This site on a DUF6894 family protein from Aureimonas altamirensis poses a problem of mixed chemistry. Hydrophobic side chains from its strands, a loop and a helical face lie among acidic residues and lysines, so a binder has to cover nonpolar surface without leaving buried charges short of partners. All structures and effects described here were computed, and none rests on a binding measurement.

Target sequence: MPLYFFHVAGAVTINDDVGTVLADDHAACLTLVQSTAEVVKDAGDKFCPSAEVRASVVDRDGHSLMQLKLTLMPQRSAPSRR

Starting design, a 125-residue nanobody: EVQLVESGGGLVEAGGSLRLSCVASGLTFSTKVMAWFRQVPGQEREFVSHISDDGGSTYYADSVKGRFTISRDNAKNAMYLQMNELKPDDTAVYYCAATYAPFSRQVRRENYPFWGQGTQVTVSS

Backbone model:
Amino acid sequence: MPLYFFHVAGAVTINDDVGTVLADDHAACLTLVQSTAEVVKDAGDKFCPSAEVRASVVDRDGHSLMQLKLTLMPQRSAPSRR
Amino acid sequence: EVQLVESGGGLVEAGGSLRLSCVASGLTFSTKVMAWFRQVPGQEREFVSHISDDGGSTYYADSVKGRFTISRDNAKNAMYLQMNELKPDDTAVYYCAATYAPFSRQVRRENYPFWGQGTQVTVSS
Repeated sequence: MPLYFFHVAGAVTINDDVGTVLADDHAACLTLVQSTAEVVKDAGDKFCPSAEVRASVVDRDGHSLMQLKLTLMPQRSAPSRR
Repeated sequence: EVQLVESGGGLVEAGGSLRLSCVASGLTFSTKVMAWFRQVPGQEREFVSHISDDGGSTYYADSVKGRFTISRDNAKNAMYLQMNELKPDDTAVYYCAATYAPFSRQVRRENYPFWGQGTQVTVSS
């Protein structure tokens, strides 16, 4: 079973130097999505009003398999007049 | 807010046993990898043990392997450390820590975003 390495940056920063054995690339994709969702959920108020989380999975040869990026951007600014 | 609260520390004679507990709130406990670290004043936090989210995989630092047992109860949002055959070198503040599932074998403190306040364990000779 292949070895995968997961990295997260943004709300938390985690660099995986150990890796996790998973059945295949599809299992790695699901793990990336689920773990990134948990990171955003735990950030809560800290994710507002703007933030970015980048999460990636890499194989043991160093090839990037996929990246998930979540960006919260305010679309409305405060009035500039006082 | 996320809280990890350790208990069960105390004073014990060498060769004795202690059981530490960590109760979590403000996070989804059943999806987190849980770990124990320890710290002697003036030193960096040292990895002790971690346990996967479902409890199926455990890992121990060489200095405690065979003497310490990590476990968890997801229904109670709790993690435990059974410490047997304690030595004076085990004297430290013990910290509960948590991280996300793909990091189930992580031993570096930088990969754990959540920490408790610590509980003192003192082993006398």

Numbering is sequential along each chain and follows no antibody scheme. At the start, the binder's CDR1 met the target's helical residues Glu38, Lys41 and Asp42, while its CDR3 reached from that helix across Phe6 and Val8 to the loop around Ile14 and Asp17. Each variant was made from the best design so far, the incumbent, and compared with it. All substitutions were in the binder.

## Tyr100Phe and Ser104Asn

As a result of Tyr100Phe and Ser104Asn in CDR3, predicted affinity increased, and this variant became the incumbent. Phe100 kept the tyrosine's contacts with the target's Ile14, Glu38 and Val39 but gave up those with Asp42, including a hydrogen bond. The binder's Leu27, Thr28 and Lys32 made new contacts with that aspartate. Asn104 grazed the target's Val18, where serine had had no lasting partner. A closer CDR1 fit may have helped, but neither substitution can be credited alone.

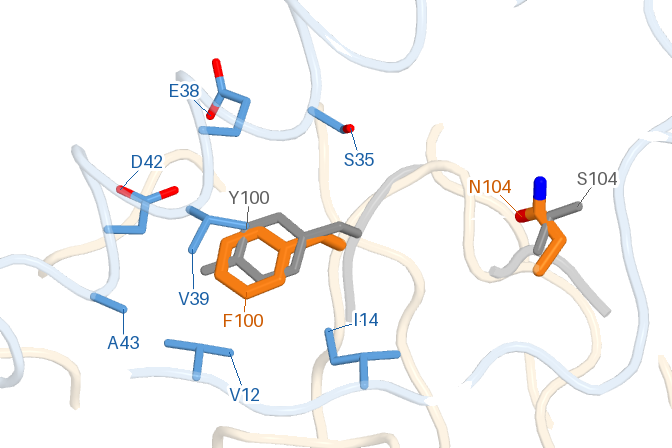
Tyr100Phe and Ser104Asn with the target's Ile14, Glu38, Val39 and Asp42; old side chains are gray, new ones orange and target residues blue. In every panel, a dashed line is a polar contact in that particular model; only those that persist from model to model count as bonds in the text.

## Arg108Tyr

Arg108Tyr in the binder's CDR3 greatly weakened predicted binding. Arginine had formed a salt bridge with the target's Asp17 and a hydrogen bond to the Asn15 backbone. The variant could not be placed reliably, so its contacts are unknown, but a neutral aromatic ring could not have supplied that charge pairing.

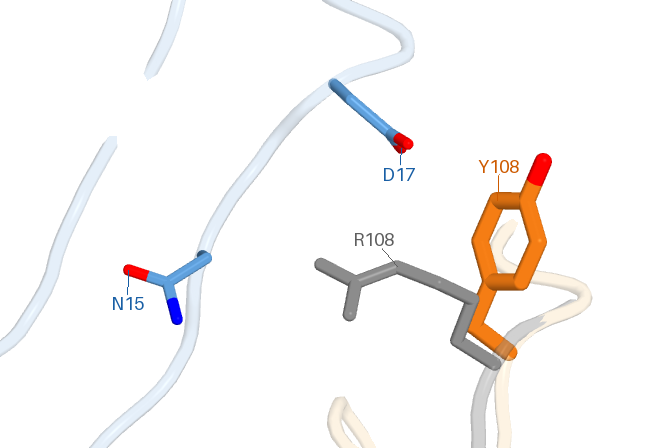
Arg108Tyr with the target's Asn15 and Asp17.

## Lys32Arg

What Lys32Arg did was sharply reduce predicted binding. This CDR1 lysine had bridged the target's Glu38 and Asp42, and with arginine no dependable binding mode emerged. Since the charge was preserved, the broad, flat guanidinium group may have fitted poorly where a compact ammonium group had served both carboxylates.

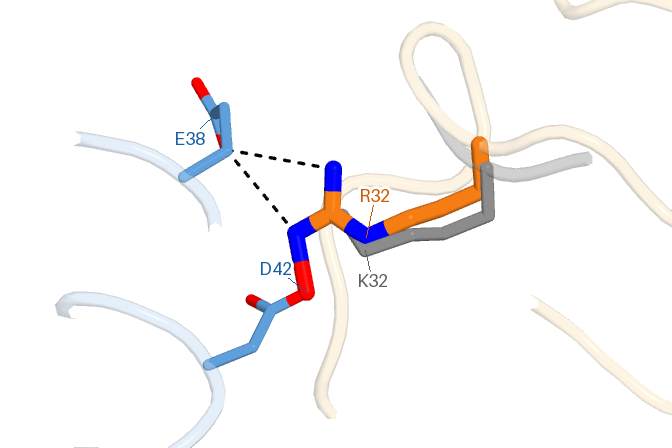
Lys32Arg with the target's Glu38 and Asp42.

## Phe103Asp

The modelled interaction between the target and the Phe103Asp variant suffered badly. The CDR3 ring had covered the target's Phe6, Val8, Ile14 and Asp16. Aspartate retained only Asp16, bringing two negative charges together, and the binder's Gln106 lost its hydrogen bond to that residue. Lost hydrophobic cover and repulsion probably both contributed.

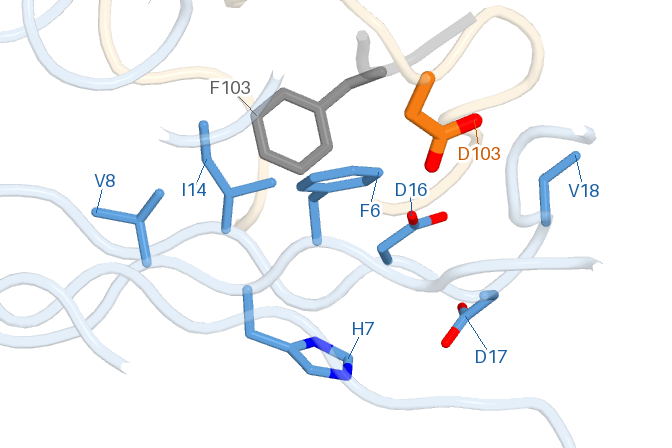
Phe103Asp with the target's Phe6, Val8, Ile14 and Asp16.

## Thr28Tyr

With Thr28Tyr in CDR1, predicted affinity fell steeply. Threonine had hydrogen-bonded to the target's Lys41 and, through its backbone, to Asp42. Tyrosine kept the backbone bond but merely rested against Lys41. Its hydroxyl lies much farther from the main chain, which may explain the missing bond, although that loss may not account for so large a drop.

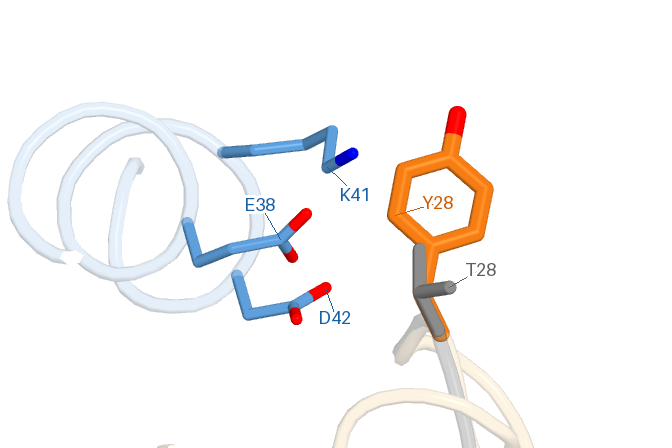
Thr28Tyr with the target's Glu38, Lys41 and Asp42.

## Arg108Ser

Arg108Ser in the binder weakened computed binding. Serine was too short to replace arginine's links to the target's Asp17 and Asn15 backbone, and made no persistent contact. The penalty was smaller than with tyrosine, suggesting that both paid for the lost charge and that the ring carried a further cost.

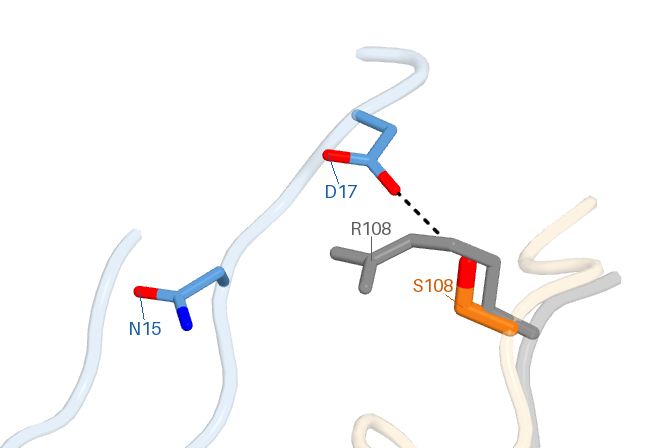
Arg108Ser with the target's Asn15 and Asp17.

## Thr28Lys

The effect of Thr28Lys was to reduce predicted binding. Threonine's hydrogen bonds gave way to glancing contacts with the target's Lys41 and Asp42, and the binder's Leu27 came off Asp42. Lysine cannot accept a hydrogen bond from another charged lysine and may be repelled by it. Both replacements so far pointed to the value of a short side chain able to accept that bond.

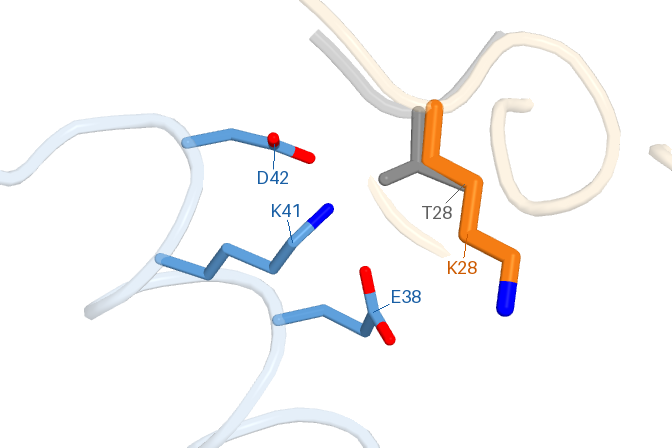
Thr28Lys with the target's Glu38, Lys41 and Asp42.

## Leu27Lys

The predicted interaction with the Leu27Lys variant suffered severely. This CDR1 leucine had leaned against the target's Asp42, and the variant's position on the target was uncertain. Although lysine might seem a natural partner for aspartate, the binder's Lys32 already paired with it. Leucine may also have supported the shape of CDR1, which that contact alone cannot establish.

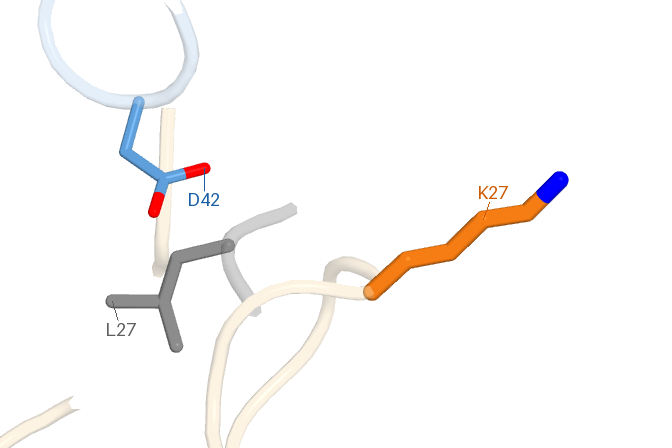
Leu27Lys, laid onto the earlier design's pose, with the target's Asp42.

## Phe114Met

As a result of Phe114Met, late in CDR3, predicted affinity decreased. The ring had lain against the target's Asp42 and Ala43, whereas methionine found no stable contact, and the binder's Thr28 lost its backbone bond to Asp42. A flexible chain apparently could not replace a broad, rigid face. The binder's Phe100 gained contact with Asp42, as it had in several other rejected variants, without making up the loss.

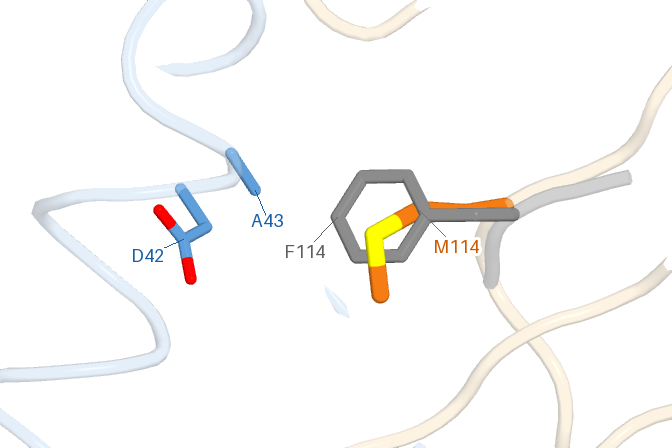
Phe114Met with the target's Asp42 and Ala43.

## Thr28His and Asn111Thr

Thr28His in CDR1 and Asn111Thr in CDR3 together weakened predicted binding drastically, leaving no trustworthy model of the complex. Thr28 had bonded to the target's Lys41 and Asp42, while Asn111 had touched Ile14 and bonded to the Asn15 backbone. Histidine added bulk at one site and threonine removed an amide at the other, so either could have been responsible.

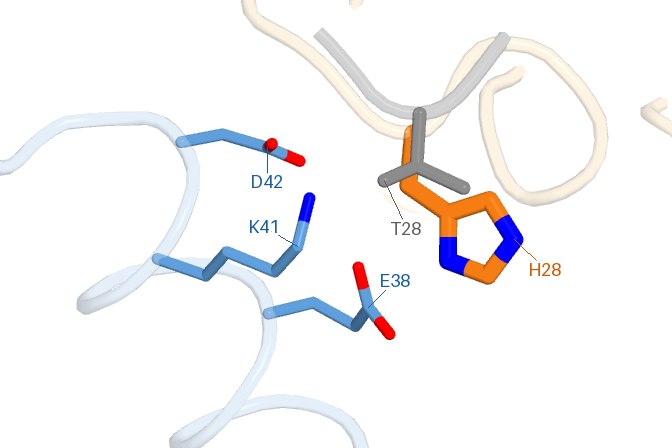
Thr28His with the target's Glu38, Lys41 and Asp42.

## Ala101Gly

What Ala101Gly did was lower predicted binding. This CDR3 alanine had only brushed the target's Ser35, and glycine made no lasting contact. So small a change at the interface hardly explains the result; glycine's extra backbone freedom may have loosened the segment between the binder's Phe100 and Phe103.

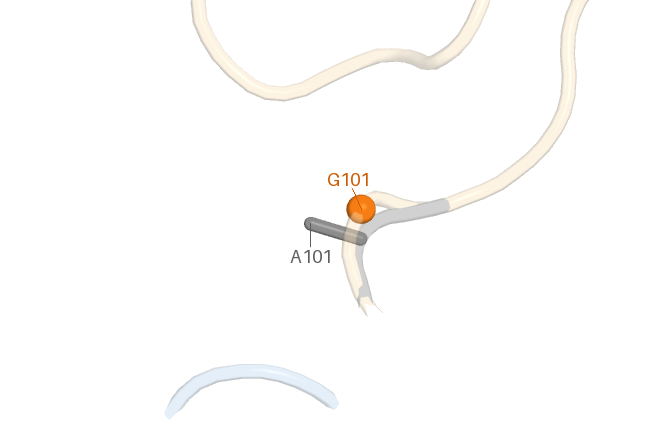
Ala101Gly, with no target residue near enough to be drawn.

## Phe100Ile and Phe114Tyr

The computed interaction with the variant carrying Phe100Ile and Phe114Tyr deteriorated greatly, and its placement was unreliable. The binder's Phe100 had covered the target's Ile14, Glu38 and Val39, and Phe114 had covered Asp42 and Ala43. Isoleucine replaced one flat ring with a branched chain, while tyrosine added a hydroxyl to the other. Their effects could not be separated.

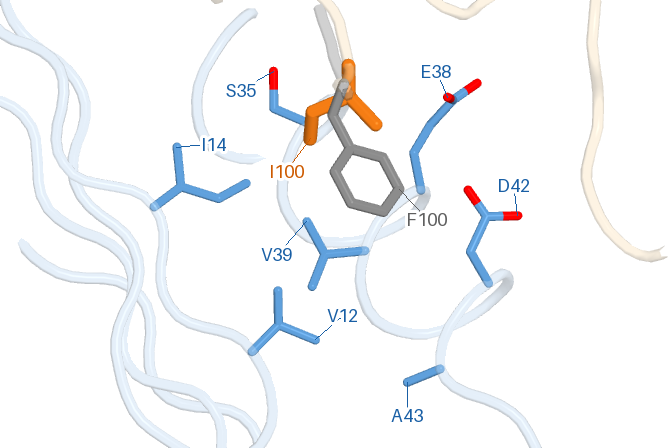
Phe100Ile with the target's Ile14, Glu38 and Val39.

## Arg108Lys and Asn111Leu

Following Arg108Lys and Asn111Leu, predicted affinity dropped sharply, and no credible binding mode was found. Both original CDR3 residues had hydrogen-bonded to the target's Asn15 backbone, with arginine also pairing with Asp17 and asparagine touching Ile14. Lysine preserved the charge, but leucine's side chain cannot hydrogen-bond. That made leucine the likelier cause, though the pair alone could not settle it.

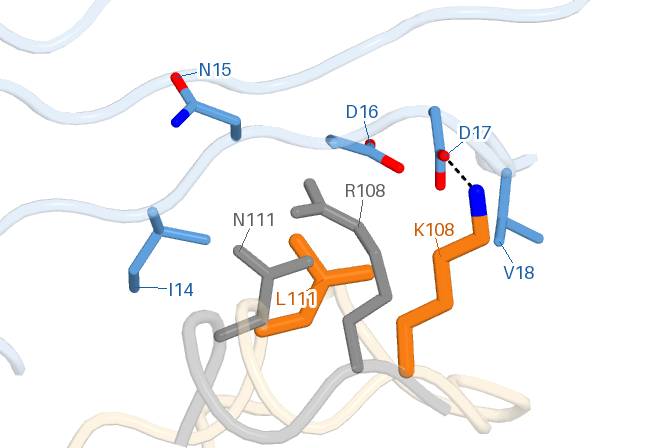
Arg108Lys and Asn111Leu with the target's Ile14, Asn15 and Asp17.

## Phe100Met

Phe100Met in the binder greatly weakened predicted binding. Without the ring against the target's Ile14, Glu38 and Val39, the complex could not be modelled with confidence. Tyrosine and phenylalanine had both supported a defined interface, whereas variants with isoleucine or methionine had not. This suggested that aromatic shape mattered here beyond hydrophobicity alone.

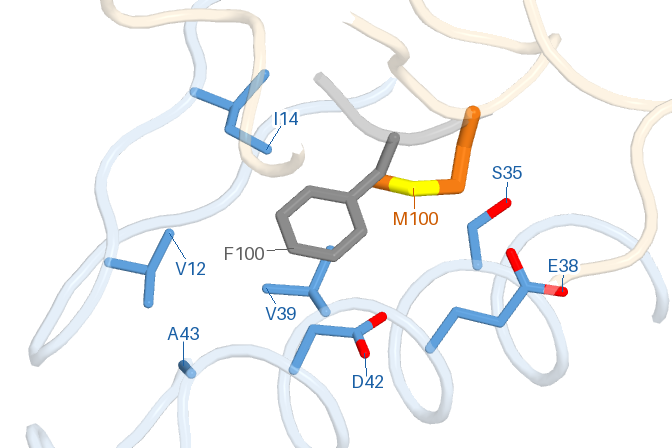
Phe100Met with the target's Ile14, Glu38 and Val39.

## Pro102Ile

The effect of Pro102Ile in CDR3 was to boost predicted binding, making this variant the incumbent. Proline had touched the target's Phe6 and Thr31, with a backbone hydrogen bond to Thr20. Isoleucine lost that bond but fitted against Phe6, Thr20, Thr31 and Ser35, probably filling the space between strand and helix more fully. Elsewhere, the binder's Asn111 gained a hydrogen bond to the target's Asp17, and Arg108 lost its bond to the Asn15 backbone.

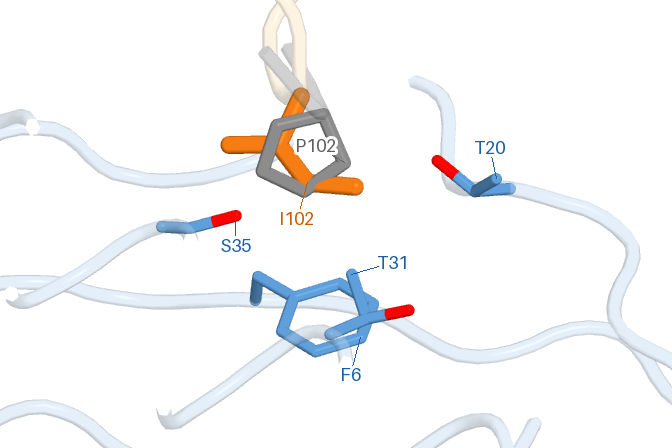
Pro102Ile with the target's Phe6, Thr20, Thr31 and Ser35.

## Arg108Lys

The predicted interaction with the Arg108Lys variant was essentially unaffected, and the incumbent kept its arginine. Lysine preserved the salt bridge to the target's Asp17, although the binder's Asn111 lost its bond to that residue. Set beside serine and tyrosine, this suggested that positive charge was the main requirement. It also cast more suspicion on Asn111Leu in the earlier pair, though that variant had lacked Ile102.

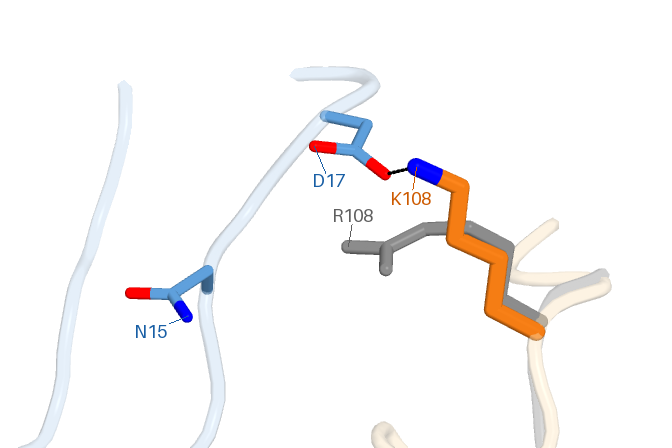
Arg108Lys with the target's Asn15 and Asp17.

## Asn111Gln

As a result of Asn111Gln, predicted affinity rose, and the substitution was carried forward. Like asparagine, glutamine touched the target's Ile14 and hydrogen-bonded to Asp17 and the Asn15 backbone. The binder's Gln106 gained a bond to the Asp17 backbone, while Phe103 lost contact with the target's Phe6. The longer amide may have let CDR3 settle better along the loop, but its own unchanged contacts did not explain the gain.

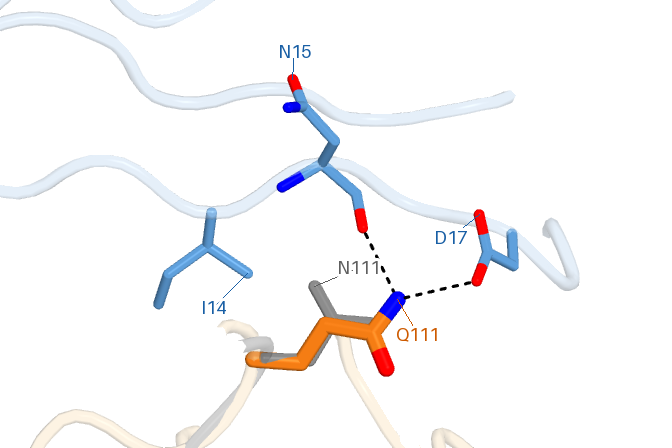
Asn111Gln with the target's Ile14, Asn15 and Asp17.

## Gln106Arg

Gln106Arg in the binder's CDR3 severely weakened predicted binding, with no reliable placement on the target. Glutamine had nestled against the target's Asp16 and Val18, hydrogen-bonding to Asp16 and the Asp17 backbone. Arginine offered a complementary charge, but it is larger and its side chain only donates hydrogen bonds. The fit of the amide probably mattered more than charge.

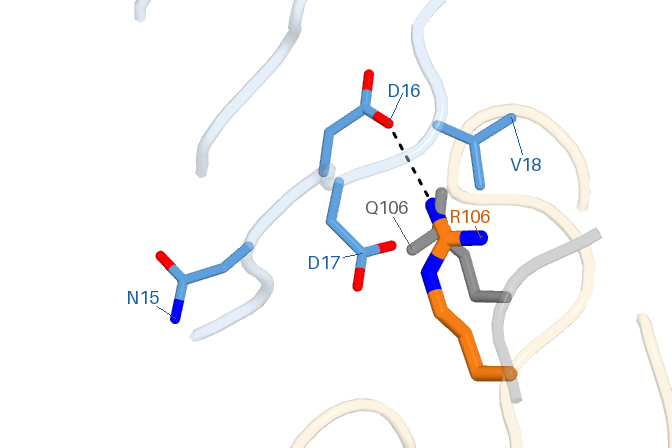
Gln106Arg with the target's Asp16, Asp17 and Val18.

## Phe103Val and Pro113Gln

What Phe103Val and Pro113Gln did together was cut predicted binding heavily. Valine kept the ring's contacts with the target's Ile14 and Asp16 but missed Val8. Gln113 exchanged proline's contact with Ile14 for a hydrogen bond to the Thr13 backbone. The binder's Gln111 also left Ile14, and Gln106 lost Val18 and its bond to the Asp17 backbone. The new bond apparently could not offset these losses, though neither substitution can be blamed alone.

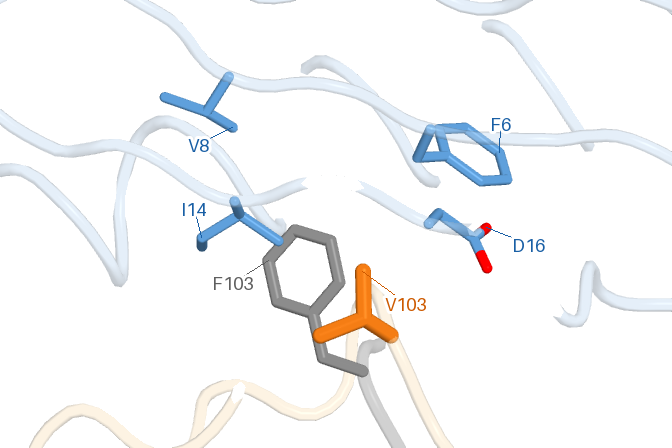
Phe103Val with the target's Phe6, Val8, Ile14 and Asp16.

## The final design and what the predictions favor

The best design carried Tyr100Phe, Pro102Ile, Ser104Asn and Asn111Gln. Its interface was modelled with confidence, and its predicted binding was far better than that of the start.

Final sequence: EVQLVESGGGLVEAGGSLRLSCVASGLTFSTKVMAWFRQVPGQEREFVSHISDDGGSTYYADSVKGRFTISRDNAKNAMYLQMNELKPDDTAVYYCAATFAIFNRQVRREQYPFWGQGTQVTVSS

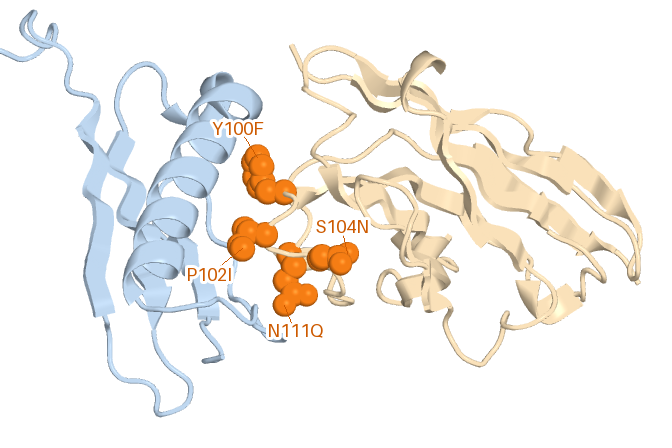
The whole final complex, with the target pale blue, the binder pale orange and side chains that differ from the start as orange spheres.

The predictions favor a hydrophobic center in CDR3: an aromatic ring at binder position 100 against the target's Ile14 and Val39, isoleucine at 102 against Phe6, Thr31 and Ser35, and phenylalanine at 103 over Val8 and Ile14. Alanine at 101 is preferred to glycine.

Around that center, they favor closely fitted polar groups. The target's loop from Asn15 to Val18 is best met by glutamines at binder positions 106 and 111, with arginine or lysine at 108 for Asp17. On the helix, the binder's Lys32 serves Glu38 and Asp42, its Thr28 serves Lys41, and its Leu27 and Phe114 lie against Asp42.

The predictions argue against methionine in place of the rings at 100 and 114, an acid at 103, bulky residues at 28 and neutral ones at 108. They also discourage choosing a residue by charge alone: lysine at 27 and arginine at 32 or 106 all introduced or kept a positive charge beside target acids, and all were computed to bind far worse.